Engineer: The site on this DUF721 domain-containing protein from Croceimicrobium is mostly helical, with acidic and basic side chains mixed among leucines, methionines and a tyrosine. How can an antibody Fv cover the greasy parts while satisfying the charges?

The target sequence is: MDRNNTFKLGDAIGAFLKGHQLEERFFEAILKADWRDLMGDKVADKTNDISLEKGCLILYMSSAPLRQQLRLKQSRMIDYLNQKIGRGREPIRKVLIR

The starting Fv is: VH: QVQLVQSGAEVKKPGASVKVSCKASGYTFTDYLISWVRQAPGQGLEWMGVIDGGGNTDYAQKLQGRVTMTTDTSTSTAYMELRSLRSDDTAVYYCARDSKRGMDVWGQGTTVTVSS VL: DIQMTQSPSSLSASVGDRVTITCRASEDIGFGLSWYQQKPGKAPKLLIYAITNLQTGVPSRFSGSGSGTDFTLTISSLQPEDFATYYCQQFLVGSTFGQGTKLEIK

Structure prediction before any mutation:
């Protein structure tokens, strides 16, 4: 009998939640590293920063016309990005364009 | 089944306006964009513009100032109005549901003839 | 505006041929490339979205490829029902169709 190898339910839930936070940081890193290849030069040149927080992709863009264009195309963009980087998951659920 | 049904053919004189309707059924109207595309006789497809469920629009630069797109969400109907008609506006006008997968459902087309 | 140029403008081919149609964008358009098929007197039909994805019900003999500014539609073995006009479309800034490629029976 292994002494003290019993895990409490709270410990398993905590490890599960920490794993999901690390997974989100992983997807965020991919989005940052691959942004130009994913979205093309025009969008990448005008993207100042990217963050992924609780399923929300936040884009900081320096072009008002491009912000308007991407807002109209949010569902296509979300579907495309999840297909390209999501590895069978849907890490992006909404987009905010600032 | 998802369906877009457009209003009937129209004959107009130069300088007039035309308003084409596009009634949607079989899906939640406000969840999708509606794009308008026209095709002059023997010519290719020309994108005219798009409208979302909130009424936000983006128009082709060539048509800016002459086109207005609207929706009536209570009847699930989109409208495209083209003003100051010219003979080169003679075309078949299509509406299409513009989804995350592109324009996946098209209306049957509305022929607009502008005769001098 | 982003210009979309298709090549060739027309093409004659036989049943069973491999057919390639190209589309070139004037700028890098990223994810926004789709392909449509149109037969005379009918509305266009979506074939491929997001460069490579087949729309539901589209035969596997159709494929899309490319990136950046250069994109290709391929029909691996042409069937009688494939004689039509094909259009590419960008949807990054507004939208623009290519001028079309008419595919005719030889």

Analyst: We can take it swap by swap, numbering each chain sequentially rather than by an antibody scheme. Every structure and every effect on binding here is computed, not measured.

Engineer: Do heavy Thr57→Val, Asp98→Trp and Ser99→Gln, with light Glu27→Asp, make a better binder than the start?

Analyst: No, a far poorer one is predicted. At the start, heavy Asp98 forms a salt bridge with target Arg76, the heavy Ser99 backbone hydrogen-bonds to that arginine, and light Glu27 pairs with target Lys42. Heavy Thr57 only grazes target Leu72. The variant has no reliable placement. Losing the charge at heavy 98 is a plausible cause, but the swaps can't be separated.

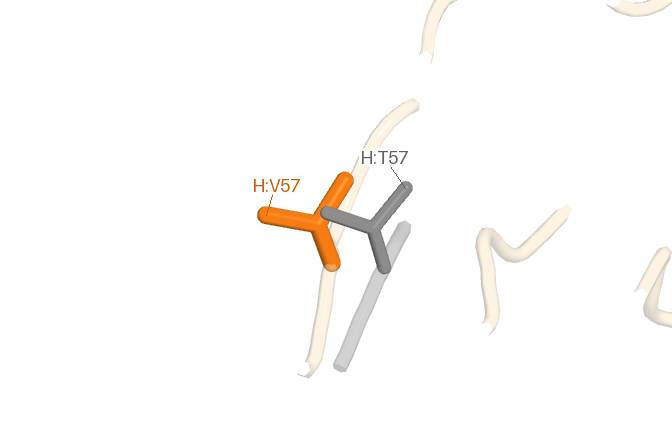
Heavy Thr57→Val, with the old side chain gray and the new one orange; target residues, blue in these close-ups, are too distant to be drawn here. Here and below, any dashes link polar atoms that lie close in one sampled model; only those that persist from model to model count as bonds in the text.

Engineer: Where does light Ser34→Thr with Phe91→Arg land relative to the running best?

Analyst: Far below it in the predictions. Light Phe91, in CDR-L3, lies against target Lys73 and Arg76, which light Ser34 just brushes. The new complex is unresolved. An arginine beside those basic residues may be repelled, though the threonine could also contribute.

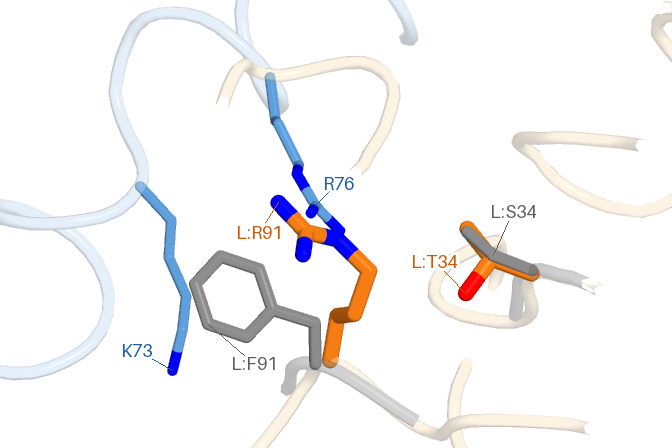
Light Phe91→Arg and Ser34→Thr, laid onto the earlier design's pose, with target Lys73 and Arg76.

Engineer: Is heavy Ser99→Leu with light Gly30→Asn, Tyr49→Met and Gly94→Asp an upgrade?

Analyst: No, it's a large predicted downgrade, with no dependable pose. Beforehand, backbone hydrogen bonds link heavy Ser99 to target Arg76, and light Gly94 to target Gln69 and Lys73. Light Gly30 and Tyr49 make only marginal contact. Replacing small residues could crowd these close approaches, but no single swap can be blamed.

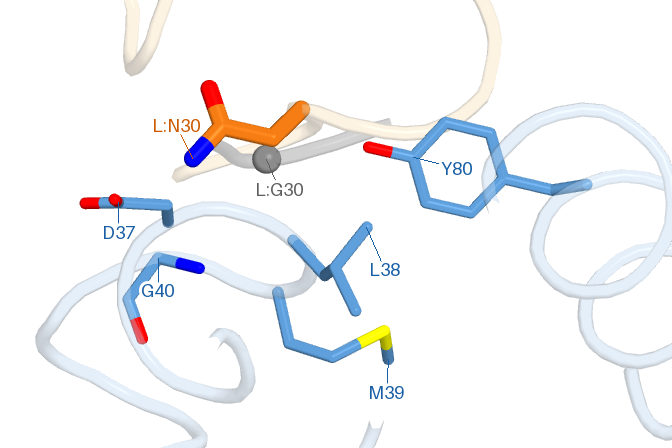
Light Gly30→Asn with target Asp37, Leu38, Met39, Gly40 and Tyr80.

Engineer: Does heavy Lys100→Thr with light Phe31→Tyr, Phe91→Met and Leu92→Ser give a better binder?

Analyst: No, it's computed to be much poorer. Heavy Lys100 has a salt bridge to target Asp79 that threonine cannot make. Light Phe31 rests on target Met39, Arg76, Met77 and Tyr80, light Phe91 on Lys73 and Arg76, and light Leu92 on Val43. The variant's pose is uncertain, perhaps because so much packing changes along with the charge.

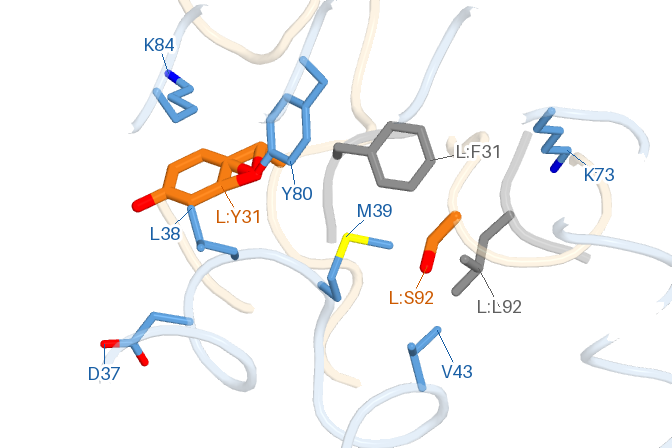
Light Phe31→Tyr and Leu92→Ser with target residues including Met39, Val43, Lys73 and Tyr80.

Engineer: Where does light Asn53→Tyr land?

Analyst: Above the running best in predicted binding, so it carries forward. In CDR-L2, the asparagine hydrogen-bonds to target Gln83, whereas the tyrosine packs against it. A broad ring may gain more by covering that glutamine than a small amide gains from a bond that competes with water.

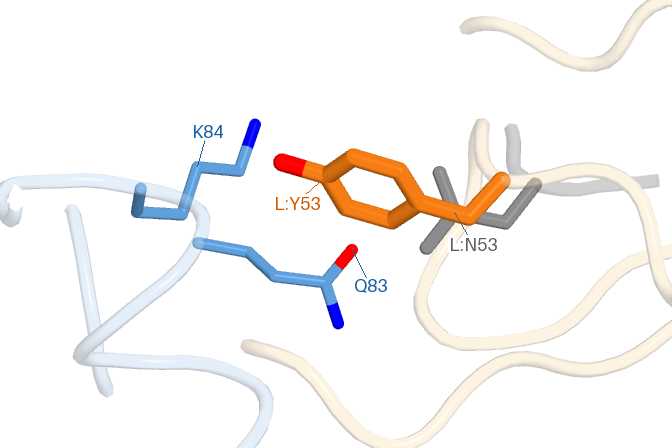
Light Asn53→Tyr with target Gln83 and Lys84.

Engineer: Is light Phe31→Leu an upgrade on that?

Analyst: No, it's a steep computed downgrade. The CDR-L1 phenylalanine covers target Met39, Arg76, Met77 and Tyr80, and with leucine no convincing pose emerges. In this setting, a smaller, branched side chain probably leaves that patch underfilled.

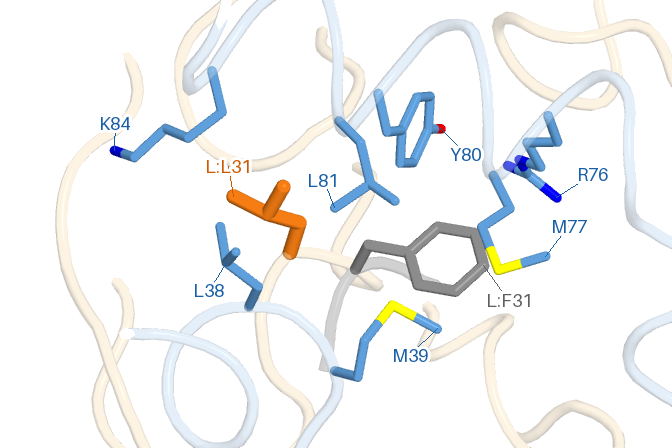
Light Phe31→Leu with target residues including Met39, Arg76, Met77 and Tyr80.

Engineer: Is the version with light Asp28→Tyr and Leu92→Asn a better binder?

Analyst: No, a much weaker one is expected. Light Asp28 sits against target Gly40 and Asp41, hydrogen-bonding to the latter's backbone despite their like charges. Light Leu92 contacts target Val43 and bonds through its backbone to Lys73. The variant can't be placed reliably, so any relief of repulsion may be outweighed by tyrosine's bulk or the lost leucine packing.

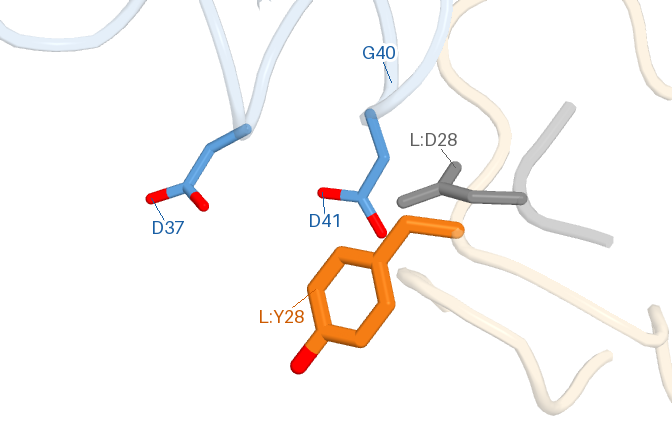
Light Asp28→Tyr with target Asp37, Gly40 and Asp41.

Engineer: Where does heavy Asp98→Glu land?

Analyst: Far below the running best, by prediction. The CDR-H3 aspartate pairs with target Arg76, while the glutamate version has no settled pose. The charge is unchanged, which suggests that the salt bridge or the loop's shape depends on the shorter side chain.

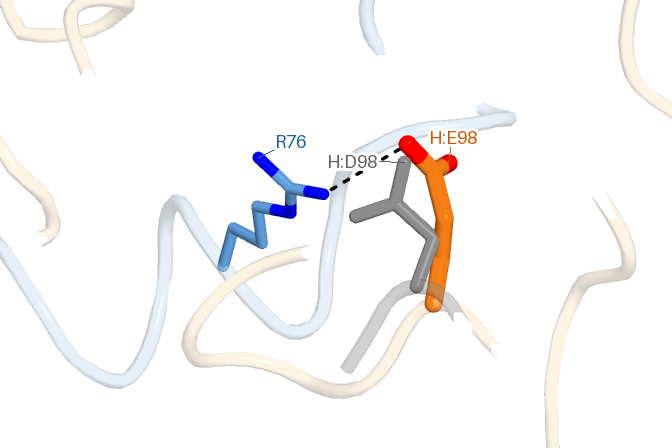
Heavy Asp98→Glu with target Arg76.

Engineer: Is light Tyr49→Phe an upgrade?

Analyst: No, it's a predicted downgrade. Either ring at this framework position only skims target Asp79 and Gln83. The hydroxyl may suit those polar neighbours, but the contacts don't explain the loss.

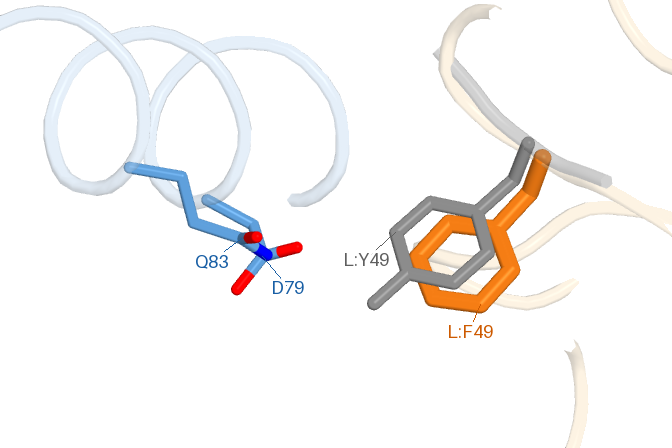
Light Tyr49→Phe with target Asp79 and Gln83.

Engineer: Does light Gly30→Lys make a better binder?

Analyst: No, it's modelled as far poorer. The glycine lies just within reach of target Leu38, Met39 and Gly40, and the lysine variant finds no clear position. There may be little room for a side chain, or CDR-L1 may need glycine's flexibility. Either would fit the earlier variant containing asparagine here.

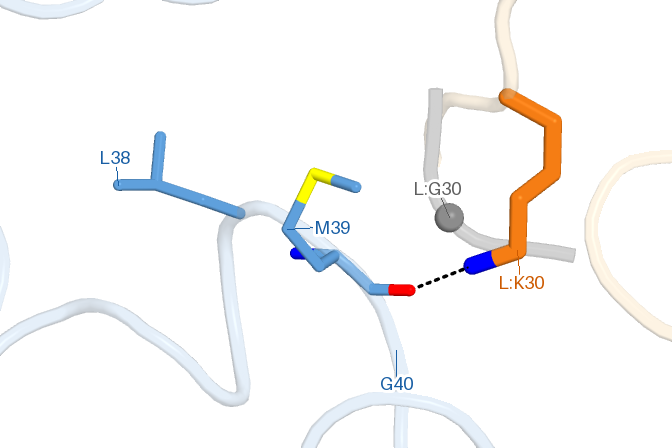
Light Gly30→Lys with target Leu38, Met39 and Gly40.

Engineer: Where does heavy Arg101→Tyr land?

Analyst: Far below the running best in the calculations. This CDR-H3 arginine has only glancing contact with target Arg76 and Asp79, yet with tyrosine the pose becomes uncertain. Its charge near Asp79 or its support of the loop may matter, though such light contact leaves the cause open.

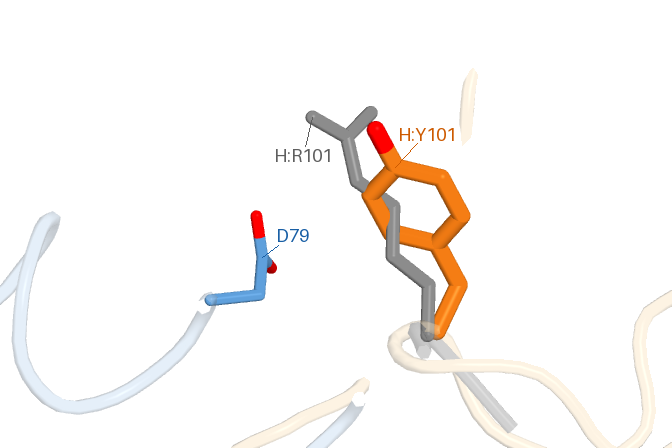
Heavy Arg101→Tyr, laid onto the earlier design's pose, with target Asp79.

Engineer: Is heavy Leu33→Arg with light Phe31→Lys an upgrade?

Analyst: No, it's a large predicted downgrade, without a trustworthy pose. Heavy Leu33 grazes target Leu72, and light Phe31 covers the patch around target Met39 and Met77. Both swaps bring charge toward nonpolar surface, so either could be costly.

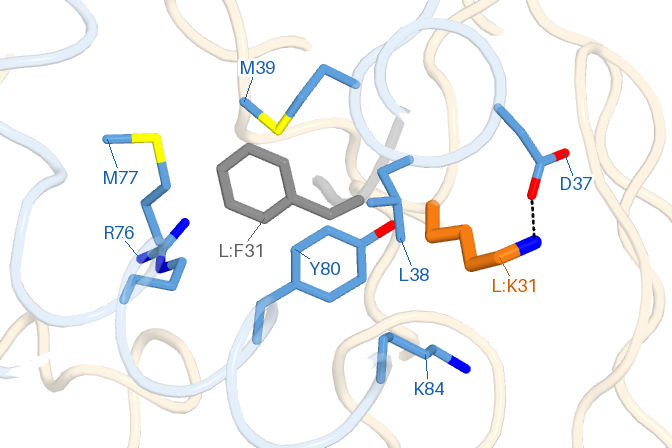
Light Phe31→Lys with target residues including Met39, Arg76, Met77 and Tyr80.

Engineer: Does heavy Leu33→Pro with light Phe31→Leu, Thr52→Asn and Phe91→Trp give a better binder?

Analyst: Yes, it's predicted to be better, and all four carry forward. Light Trp91 keeps the packing on target Lys73 and Arg76, reaches Tyr80, and adds a backbone hydrogen bond to Lys73. Light Leu31 leaves the methionines to lie against target Leu38, Tyr80 and Lys84, bonding backbone to backbone with Leu38. Light Leu92 picks up target Met39.

Light Asn52 now brushes target Lys84, and heavy Pro33, like the leucine, only grazes Leu72. The heavy Lys100 salt bridge goes, as do the hydrogen bonds from heavy Asp58 to target Gln69 and light Asp28 to the target Asp41 backbone. Since light Phe31→Leu alone fares badly, the larger Trp91 may be compensating for it, but no variant isolates that.

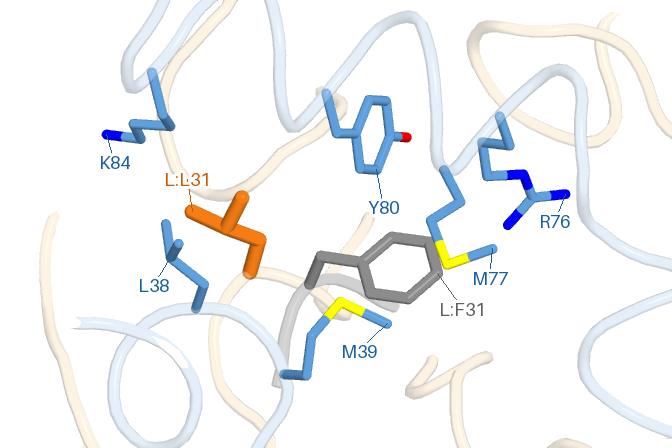
Light Phe31→Leu with target Leu38, Met39, Arg76, Met77, Tyr80 and Lys84.

Engineer: Where does heavy Ser99→Gly land?

Analyst: Far above the running best in predicted binding, and it's kept. The serine by now hardly touches target Arg76, whereas glycine restores the backbone hydrogen bond. Dropping the side chain probably lets CDR-H3 settle closer. That fits the poor variants containing glutamine or leucine here, although those include other swaps.

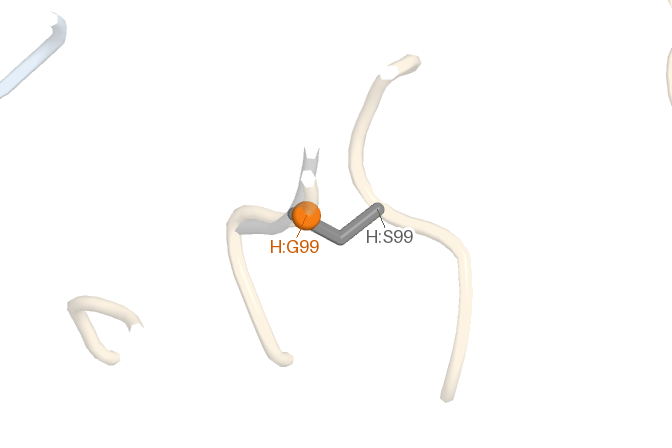
Heavy Ser99→Gly, with no target residue close enough to be drawn.

Engineer: Is heavy Ile34→Met an upgrade?

Analyst: No, it's computed as a sideways move, so isoleucine stays. Neither side chain at this CDR-H1 position makes steady contact with the target. Heavy Arg101 gains packing on target Asp79, without apparent benefit.

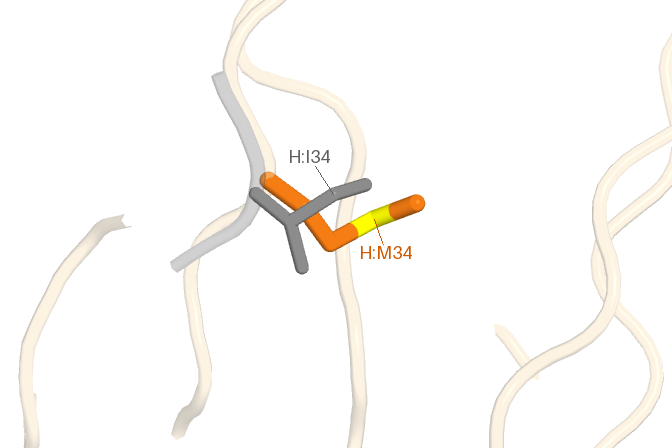
Heavy Ile34→Met, with no target residue close enough to be drawn.

Engineer: Do light Gly32→Ala and Ile51→Ala make a better binder?

Analyst: Yes, a better one is predicted, and both are kept. Neither original residue holds a steady target contact. Light Ala51 still doesn't, but the backbones of light Ala32 and Leu31 now hydrogen-bond to target Tyr80. Heavy Tyr32 takes over from heavy Lys100 against target Ser75. Heavy Arg101 loses a backbone bond to target Tyr80, and light Glu27 loses packing on Lys42. Alanine may steady CDR-L1, though the credit belongs to the pair.

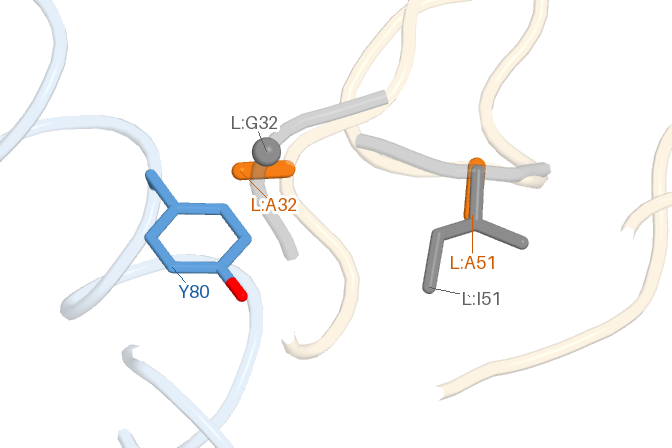
Light Gly32→Ala and Ile51→Ala with target Tyr80.

Engineer: Which design comes out best overall?

Analyst: That last variant, which has a confidently modelled interface and is predicted to bind far better than the start. It carries heavy Leu33→Pro and Ser99→Gly, with light Phe31→Leu, Gly32→Ala, Ile51→Ala, Thr52→Asn, Asn53→Tyr and Phe91→Trp.

Its sequence is: VH: QVQLVQSGAEVKKPGASVKVSCKASGYTFTDYPISWVRQAPGQGLEWMGVIDGGGNTDYAQKLQGRVTMTTDTSTSTAYMELRSLRSDDTAVYYCARDGKRGMDVWGQGTTVTVSS VL: DIQMTQSPSSLSASVGDRVTITCRASEDIGLALSWYQQKPGKAPKLLIYAANYLQTGVPSRFSGSGSGTDFTLTISSLQPEDFATYYCQQWLVGSTFGQGTKLEIK

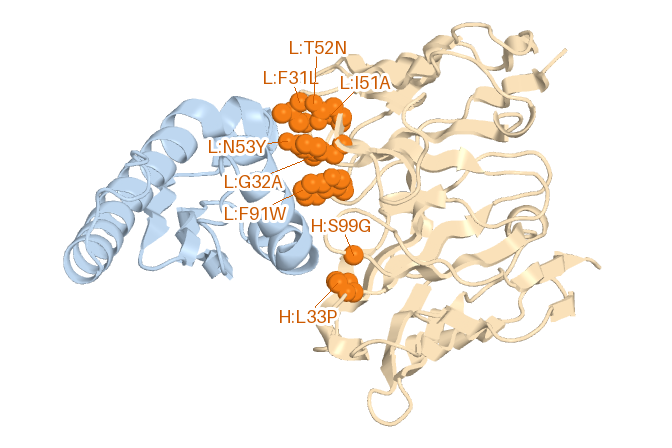
The whole final complex, with the target pale blue, the binder pale orange and side chains that differ from the start as orange spheres.

Engineer: So what does this target want from a binder?

Analyst: The predictions favor holding target Arg76 with a short acid at heavy 98 and the backbone of a glycine at heavy 99. Beside them, heavy Arg101 pairs with target Asp79, while farther off light Glu27 pairs with Lys42.

They also favor a large aromatic at light 91 across target Arg76, Met77 and Tyr80, with light Leu92 and Val93 covering target Met39 and Leu66. The backbones of light 91, 92 and 94 bond to target Lys73, and those of light 31 and 32 to Tyr80. Tyrosine suits light 53, over target Gln83 and Lys84, and is preferred to phenylalanine at light 49.

They disfavor lengthening heavy Asp98, putting tyrosine at heavy 101 or lysine at light 30, and shrinking light Phe31 without accompanying changes. Less certainly, since those swaps come in groups, they argue against bulk at heavy 99 and positive charge at light 31 or 91.